The binder covers a compact patch of a DUF2188 domain-containing protein: a loop carrying charged and aromatic side chains, plus parts of the neighbouring strands. It is an antibody Fv, and I number VH and VL sequentially along each chain rather than by an antibody scheme. Residues without a chain label belong to the target.

Target sequence: MSIRSLAKNLPADPDKAGWVLGWGVLRDRYPWHFVDVFADQTTARAEAQRRGAGYVVEFGSHRLGSDEFVCGVTPPEG

Starting Fv: VH: QVQLQESGAEVMKPGASVKISCKATGYLSKKDSFEWVKQRPGHGLEWIGEIAYRSGRAYYNEKFKGKATFTADTSSNTAYMQLSSLTSEDSAVYYCARYSDDDIYWGQGTTLTVSS VL: DIELTQSPATLSVTPGDSVSLSCRASQSVGSNLHWYQQKSHESPRLLIKYASTLDSGIPSRFSGSGSGTDFTLSINSVETEDFGMYFCQQVGGEEPTFGGGTKLEIK

The predicted pose of the binder on its target:
Amino acid sequence: MSIRSLAKNLPADPDKAGWVLGWGVLRDRYPWHFVDVFADQTTARAEAQRRGAGYVVEFGSHRLGSDEFVCGVTPPEG
Amino acid sequence: QVQLQESGAEVMKPGASVKISCKATGYLSKKDSFEWVKQRPGHGLEWIGEIAYRSGRAYYNEKFKGKATFTADTSSNTAYMQLSSLTSEDSAVYYCARYSDDDIYWGQGTTLTVSS
Amino acid sequence: DIELTQSPATLSVTPGDSVSLSCRASQSVGSNLHWYQQKSHESPRLLIKYASTLDSGIPSRFSGSGSGTDFTLSINSVETEDFGMYFCQQVGGEEPTFGGGTKLEIK
Repeated sequence: MSIRSLAKNLPADPDKAGWVLGWGVLRDRYPWHFVDVFADQTTARAEAQRRGAGYVVEFGSHRLGSDEFVCGVTPPEG
Repeated sequence: QVQLQESGAEVMKPGASVKISCKATGYLSKKDSFEWVKQRPGHGLEWIGEIAYRSGRAYYNEKFKGKATFTADTSSNTAYMQLSSLTSEDSAVYYCARYSDDDIYWGQGTTLTVSS
Repeated sequence: DIELTQSPATLSVTPGDSVSLSCRASQSVGSNLHWYQQKSHESPRLLIKYASTLDSGIPSRFSGSGSGTDFTLSINSVETEDFGMYFCQQVGGEEPTFGGGTKLEIK
């Protein structure tokens, strides 16, 4: 299930206008690419596992309408 | 200009360990990985594995699990490969390569000779 | 592992000839295939990325085509500097692999 159609409903990134915060799935090895962003970590982890080795989950910021994702944002607790 | 610099040639005895460095110039991002490749005369190019530079996650060719260990030092833009329990089969030229989005750069190669 | 079979193993040509080098994958890799040139005592040099995209600074006489399992590197009007080894590399599978290479040599 892709979250991109719901990405605008994710919490806004307070530091980047037009960006939202969520659990990104990305390929962490060459060739690198962003897959999708999810509201919850469990769903993101399931998608990464389905895709296999080299796919990981990172919490971060996603630019709406793009395939951009910036890792390294501290996730909210809970 | 130089993008990747590997450490110098090594002559080692069987059973020893060696650590090869690969220093990159410029900015490295989450999309950068260091690839390690072995080349012996008559054997072509053999992928050893890679390390995702920022995360430090390493991925190994099954043939080299237990032989090669990768690390990265983000403060110095340097990746390392350690080869353990050396045998004559480990004598080769070892390349590092920096793979990112549309850019691929290769180091100059490190020649390793393992002889008794 | 995805095996790459390059053919021919050796190709002897005269400067000015046009040539095609084949790389066949044991499974589909989509367009996730790169071509390299390697001259004696040098590192590999990237020529073509993602099957058909010419790398920056590579002469336009080089071109790549194909997708899935069958890939071709073409050199239009070979020059003396083009002699050497050519390798394909797939990056579409679980582990990247290289082909065995094609030696392009002067006739």

All structures here are computer models, and the binding effects are predicted from them, not measured.

At the start, R29 forms a salt bridge with VH E50 and lies against VH W47 and VH Y59. D28 pairs with VH R57 and hydrogen bonds to VH S55. Y30 sits between the chains, against VH Y99 and VL V91, with hydrogen bonds to VL H34 and VL Y50. VH K31 rests on W32. Each step is compared with the best design so far, which I call the reference.

With VH D101S, affinity will probably stay put. Neither aspartate nor serine makes a lasting target contact from this CDR-H3 position, so removing the charge seems to matter little. The starting design remains the reference.

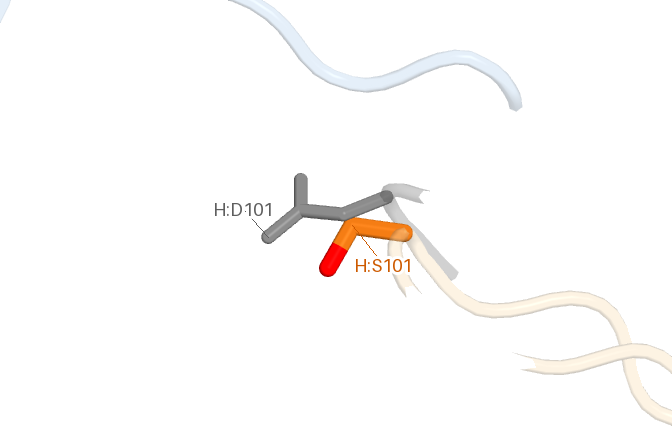
VH D101S, with no target residue near enough to draw; close-ups show the old side chain in gray, the new one in orange and target residues in blue. In every panel, a dashed line is a polar contact in that particular model; the description keeps to bonds found in a majority of the models.

When VH S33T is introduced, predicted binding improves. The CDR-H1 serine only grazes Y30, whereas threonine packs against both R29 and Y30. Its extra methyl group plausibly fills space beside the loop while the hydroxyl is retained. The VH E50 hydrogen bond to the Y30 backbone and the VL V91 contact with P31 drop out, but the net result is favorable, and this becomes the reference.

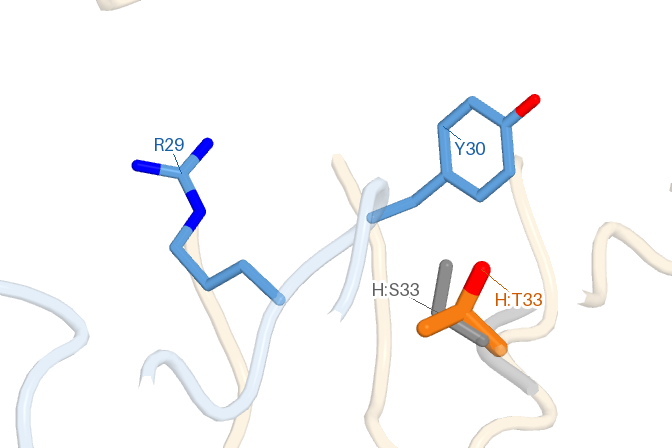
VH S33T beside R29 and Y30.

For the binder carrying VH D101S on this new background, the computed association is on par with the reference. The aspartate just brushes Y30, and serine has no steady contact. A hydrogen bond appears between VH K30 and the F69 backbone without shifting the outcome, and the mutation is left out.

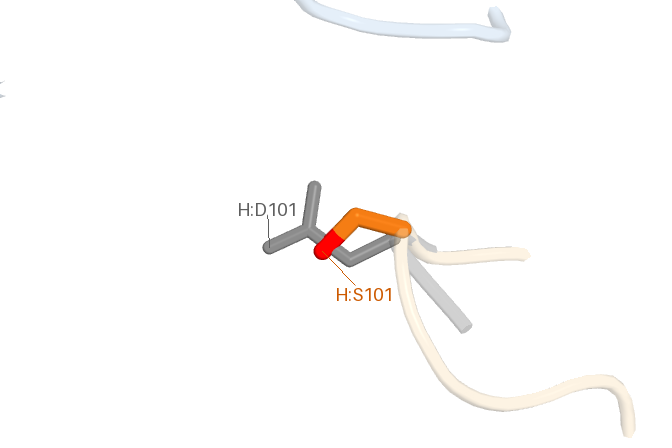
VH D101S, with the old binder laid onto the new pose and no target residue near enough to draw.

VH T33N/Y99E likely makes a poorer binder than the reference. Asparagine trades the threonine's packing on R29 and Y30 for a hydrogen bond to the D28 backbone. Glutamate still touches Y30, but offers a charged chain where there was an aromatic ring. VH K30 also loses W32, while a few contacts form elsewhere, including a hydrogen bond from VH Y59 to D28. My reading is that the new polar bonds don't repay the lost nonpolar surface, though either mutation could be responsible.

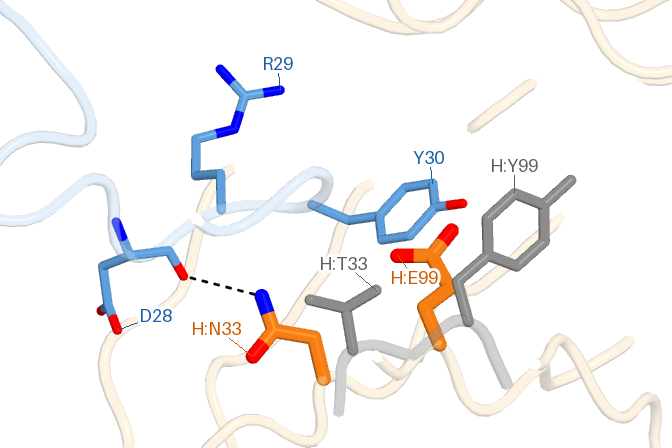
VH T33N/Y99E with D28, R29 and Y30.

As long as VH Y99D/S100R and VL Y50L/G93V are included together, the binder is expected to underperform the reference by a wide margin. The model finds no reliable binding geometry, so there are no new contacts to read. Beforehand, VH Y99 and VL Y50 both engage Y30, while VH S100 and VL G93 only skim Y30 and R27, respectively. Removing two partners of Y30 is a plausible cause, but added bulk at the other two positions could also contribute.

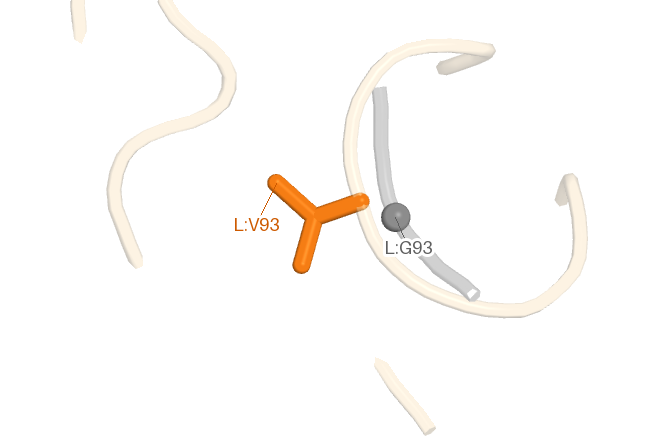
VL G93V, with the variant laid onto the earlier design's pose and no target residue near enough to draw.

With VL Y50L alone, affinity will probably be unchanged. Leucine gives up the CDR-L2 tyrosine's hydrogen bond to Y30 and makes no steady contact of its own, while VH K30 and VH E50 pick up bonds to the target backbone. That tyrosine therefore looks dispensable, and its loss alone cannot explain the previous step.

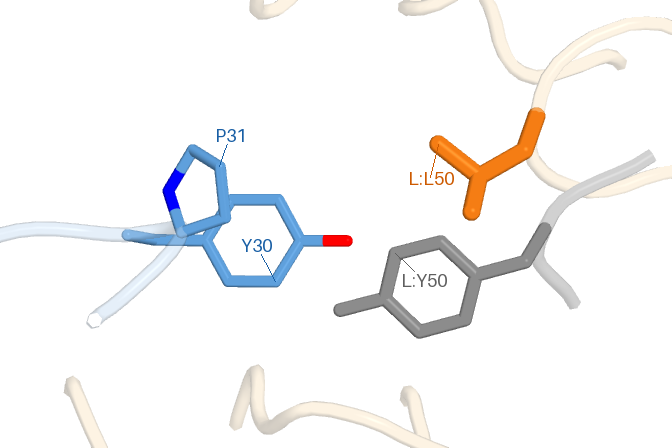
VL Y50L near Y30 and P31.

When VL V91T goes into the reference, modelled binding holds steady. Threonine has nearly the shape of valine and packs on Y30 from the same CDR-L3 position. The VL H34 hydrogen bond to Y30 disappears, and the same two backbone bonds from VH K30 and VH E50 appear. A hydroxyl seems tolerated here without offering an advantage.

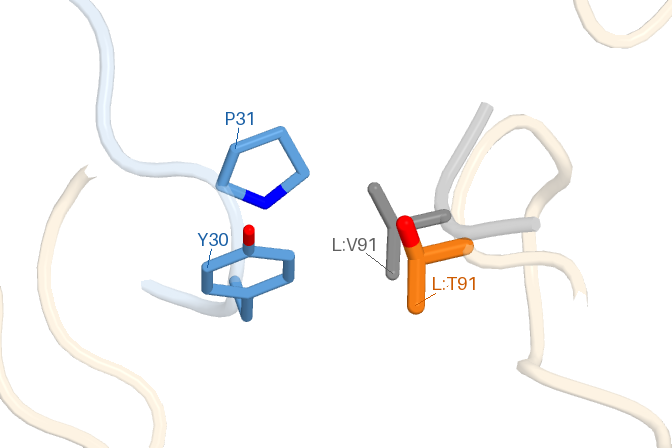
VL V91T next to Y30 and P31.

For the binder carrying VH Y59P/Y99D/D101N and VL Y50L, association is predicted to be strongly disfavored, and no dependable pose emerges. The mutations remove the ring that covers R29 and G54, two partners of Y30, and an aspartate at the fringe. Proline may also distort the CDR-H2 backbone. VH Y99D is shared with the other four-mutation variant, which makes it a suspect, but it is never tested alone.

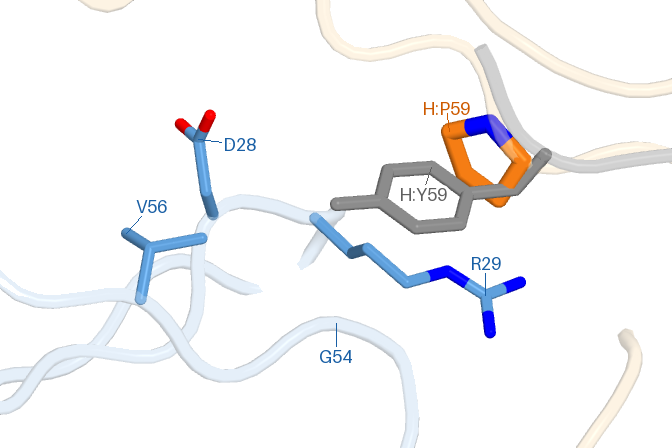
VH Y59P on the earlier design's pose, with D28, R29, G54 and V56.

VH Y59F/S100L is likely on par with the reference. Phenylalanine keeps the packing on R29 and G54, suggesting that the ring matters more than the hydroxyl. Leucine makes only the same glancing contact with Y30 as serine did, so its extra bulk finds little use. VH E50 regains its bond to the Y30 backbone, but the reference still carries only VH S33T.

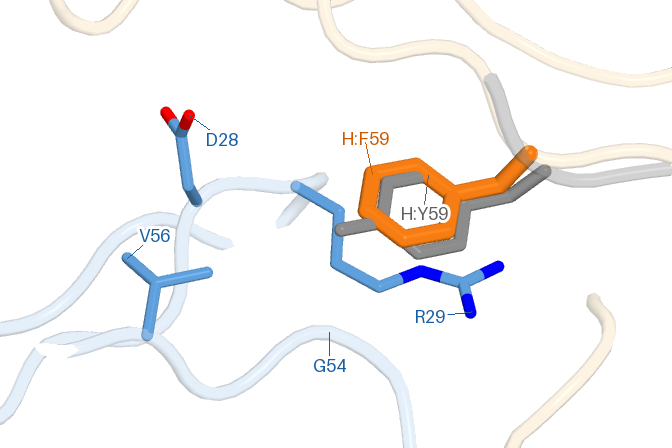
VH Y59F with D28, R29, G54 and V56.

With VH R57I/Y59R included, the binder is expected to fall far short of the reference, and the model cannot place it with confidence. In the reference, VH R57 forms salt bridges with D28 and E58 and packs on V56. Isoleucine cannot pair with those acids, and the new arginine would put positive charge beside R29. Either change could be damaging, and this step doesn't separate them.

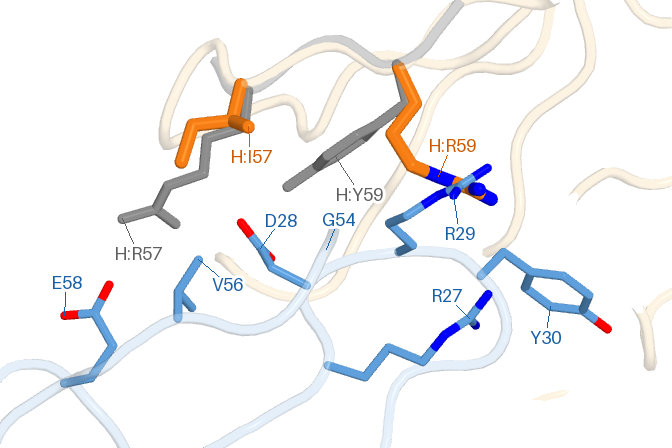
VH R57I/Y59R on the earlier design's pose, with R27 through Y30, G54, V56 and E58.

With VL P96Y, affinity will probably increase. The CDR-L3 proline hardly reaches R29. Tyrosine packs on R29 and Y30 and hydrogen bonds to R27, R29 and the Y30 backbone, and the VH E50 bond to that backbone returns too. A large ring with a polar tip appears well suited to a spot lined by arginines and another aromatic. VL P96Y joins VH S33T in the reference.

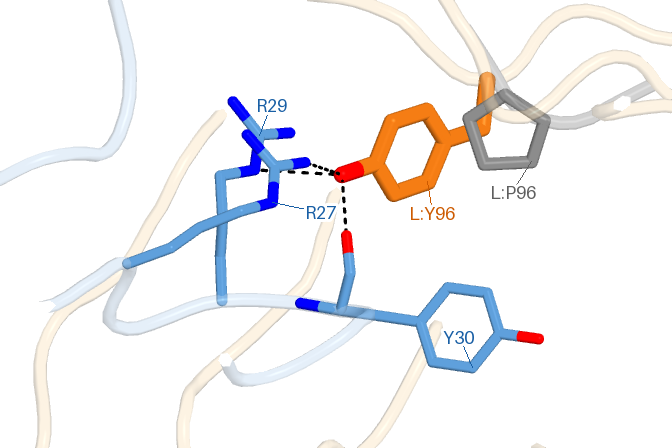
VL P96Y with R27, R29 and Y30.

When VL Y50F is introduced, predicted binding stays about level. Phenylalanine cannot hydrogen bond to Y30, but it packs on Y30 and P31 instead. Together with the leucine result, this suggests a forgiving position. The tyrosine stays.

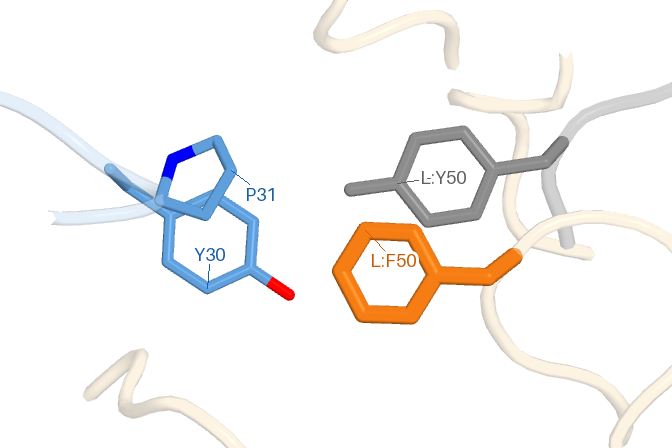
VL Y50F beside Y30 and P31.

For the binder carrying VH Y59E, the computed association is disfavored relative to the reference. An acid near R29 sounds attractive, but glutamate only packs against it, forms no salt bridge and loses G54. Nearby, VH T33 loses R29, VH A52 loses D28, and VL Y96 loses its hydrogen bond to R27. The aromatic ring probably helps seat this whole stretch of the loop.

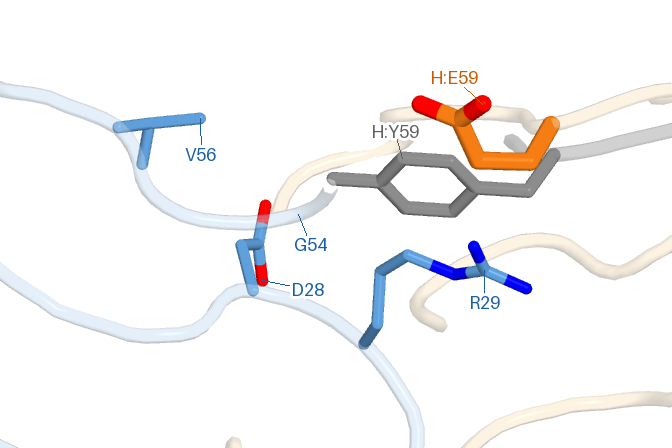
VH Y59E with D28, R29, G54 and V56.

VH D101N likely gives a binder comparable to the reference. The aspartate here is only in slight contact with W32, and asparagine forms a hydrogen bond to its backbone. A bond at the edge of an interface may simply replace one to water, which could explain the lack of gain. It is not carried forward.

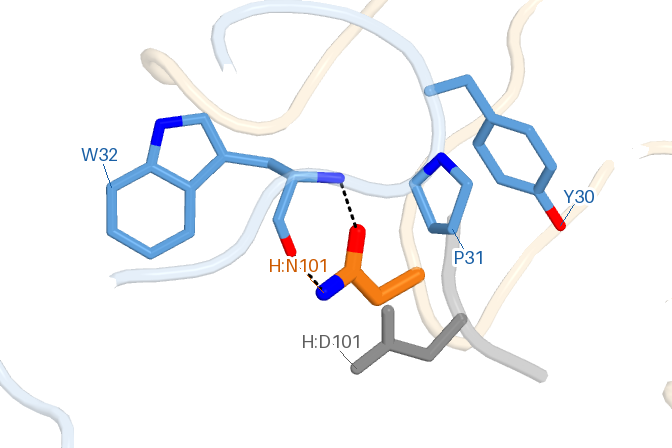
VH D101N near Y30, P31 and W32.

As long as VH K30Q/Y99W and VL N32L/V91L are included, the binder is predicted to outbind the reference. The CDR-H1 lysine only packs on W32, whereas glutamine packs on W32 and C71, hydrogen bonds to D28, and bonds to W32 through its own backbone. VH W99 and VL L91 keep the packing on Y30 with larger side chains. VL position 32 has no steady target contact before or after. Elsewhere, VH D102 gains a hydrogen bond to Y30 and VH Y59 loses G54. Glutamine shows the richest change in contacts, but the gain belongs to the set, and all four enter the reference.

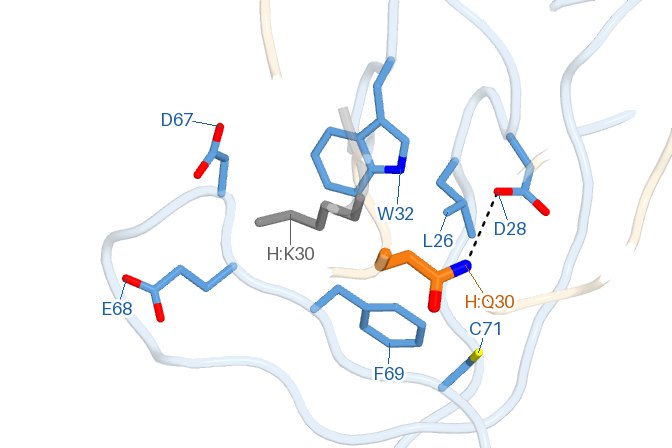
VH K30Q with D28, W32, F69, C71 and their neighbours.

With VH W99Y/D101E, affinity will probably rise. The restored tyrosine packs on Y30 as tryptophan did, and glutamate has no steady contact where aspartate grazed Y30. VH Q30 gains a bond to the F69 backbone but loses its backbone bond to W32, VH K31 loses a salt bridge with D67, and VH A52 lets go of D28. These contacts don't explain the improvement, and neither mutation can be credited alone. Both are kept.

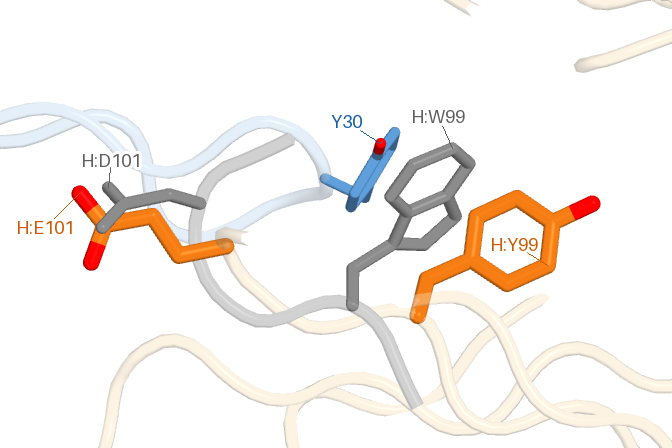
VH W99Y/D101E with Y30.

That last reference is the best design overall, with a confidently modelled interface and far better predicted binding than the start. It carries VH K30Q/S33T/D101E and VL N32L/V91L/P96Y.

Final Fv: VH: QVQLQESGAEVMKPGASVKISCKATGYLSQKDTFEWVKQRPGHGLEWIGEIAYRSGRAYYNEKFKGKATFTADTSSNTAYMQLSSLTSEDSAVYYCARYSEDDIYWGQGTTLTVSS VL: DIELTQSPATLSVTPGDSVSLSCRASQSVGSLLHWYQQKSHESPRLLIKYASTLDSGIPSRFSGSGSGTDFTLSINSVETEDFGMYFCQQLGGEEYTFGGGTKLEIK

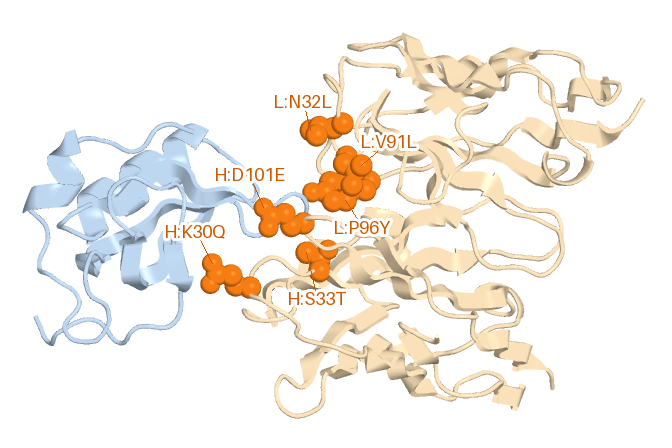
The whole final complex, with the target in pale blue, the binder in pale orange and side chains that differ from the start as orange spheres.

The predictions favor a binder that closes around R29 and Y30 from both chains. The clearest preferences, each shown by a single mutation, are threonine at VH 33 and tyrosine at VL 96, which both add packing on this loop. They also favor an aromatic ring at VH 59 against R29 and another at VH 99 against Y30, with a compact side chain such as valine or leucine at VL 91. The better models keep complementary charges, with VH E50 facing R29 and VH R57 facing D28 and E58. Glutamine at VH 30 extends the interface to W32, F69 and C71, though its contribution is never isolated.

VL 50 and VH 101 tolerate several side chains. The predictions argue against glutamate at VH 59 and, on the evidence of combined mutations only, against acids at VH 99, asparagine at VH 33, proline or arginine at VH 59, and giving up VH R57. In these models, an extra hydrogen bond is a poor trade for packing on the central loop.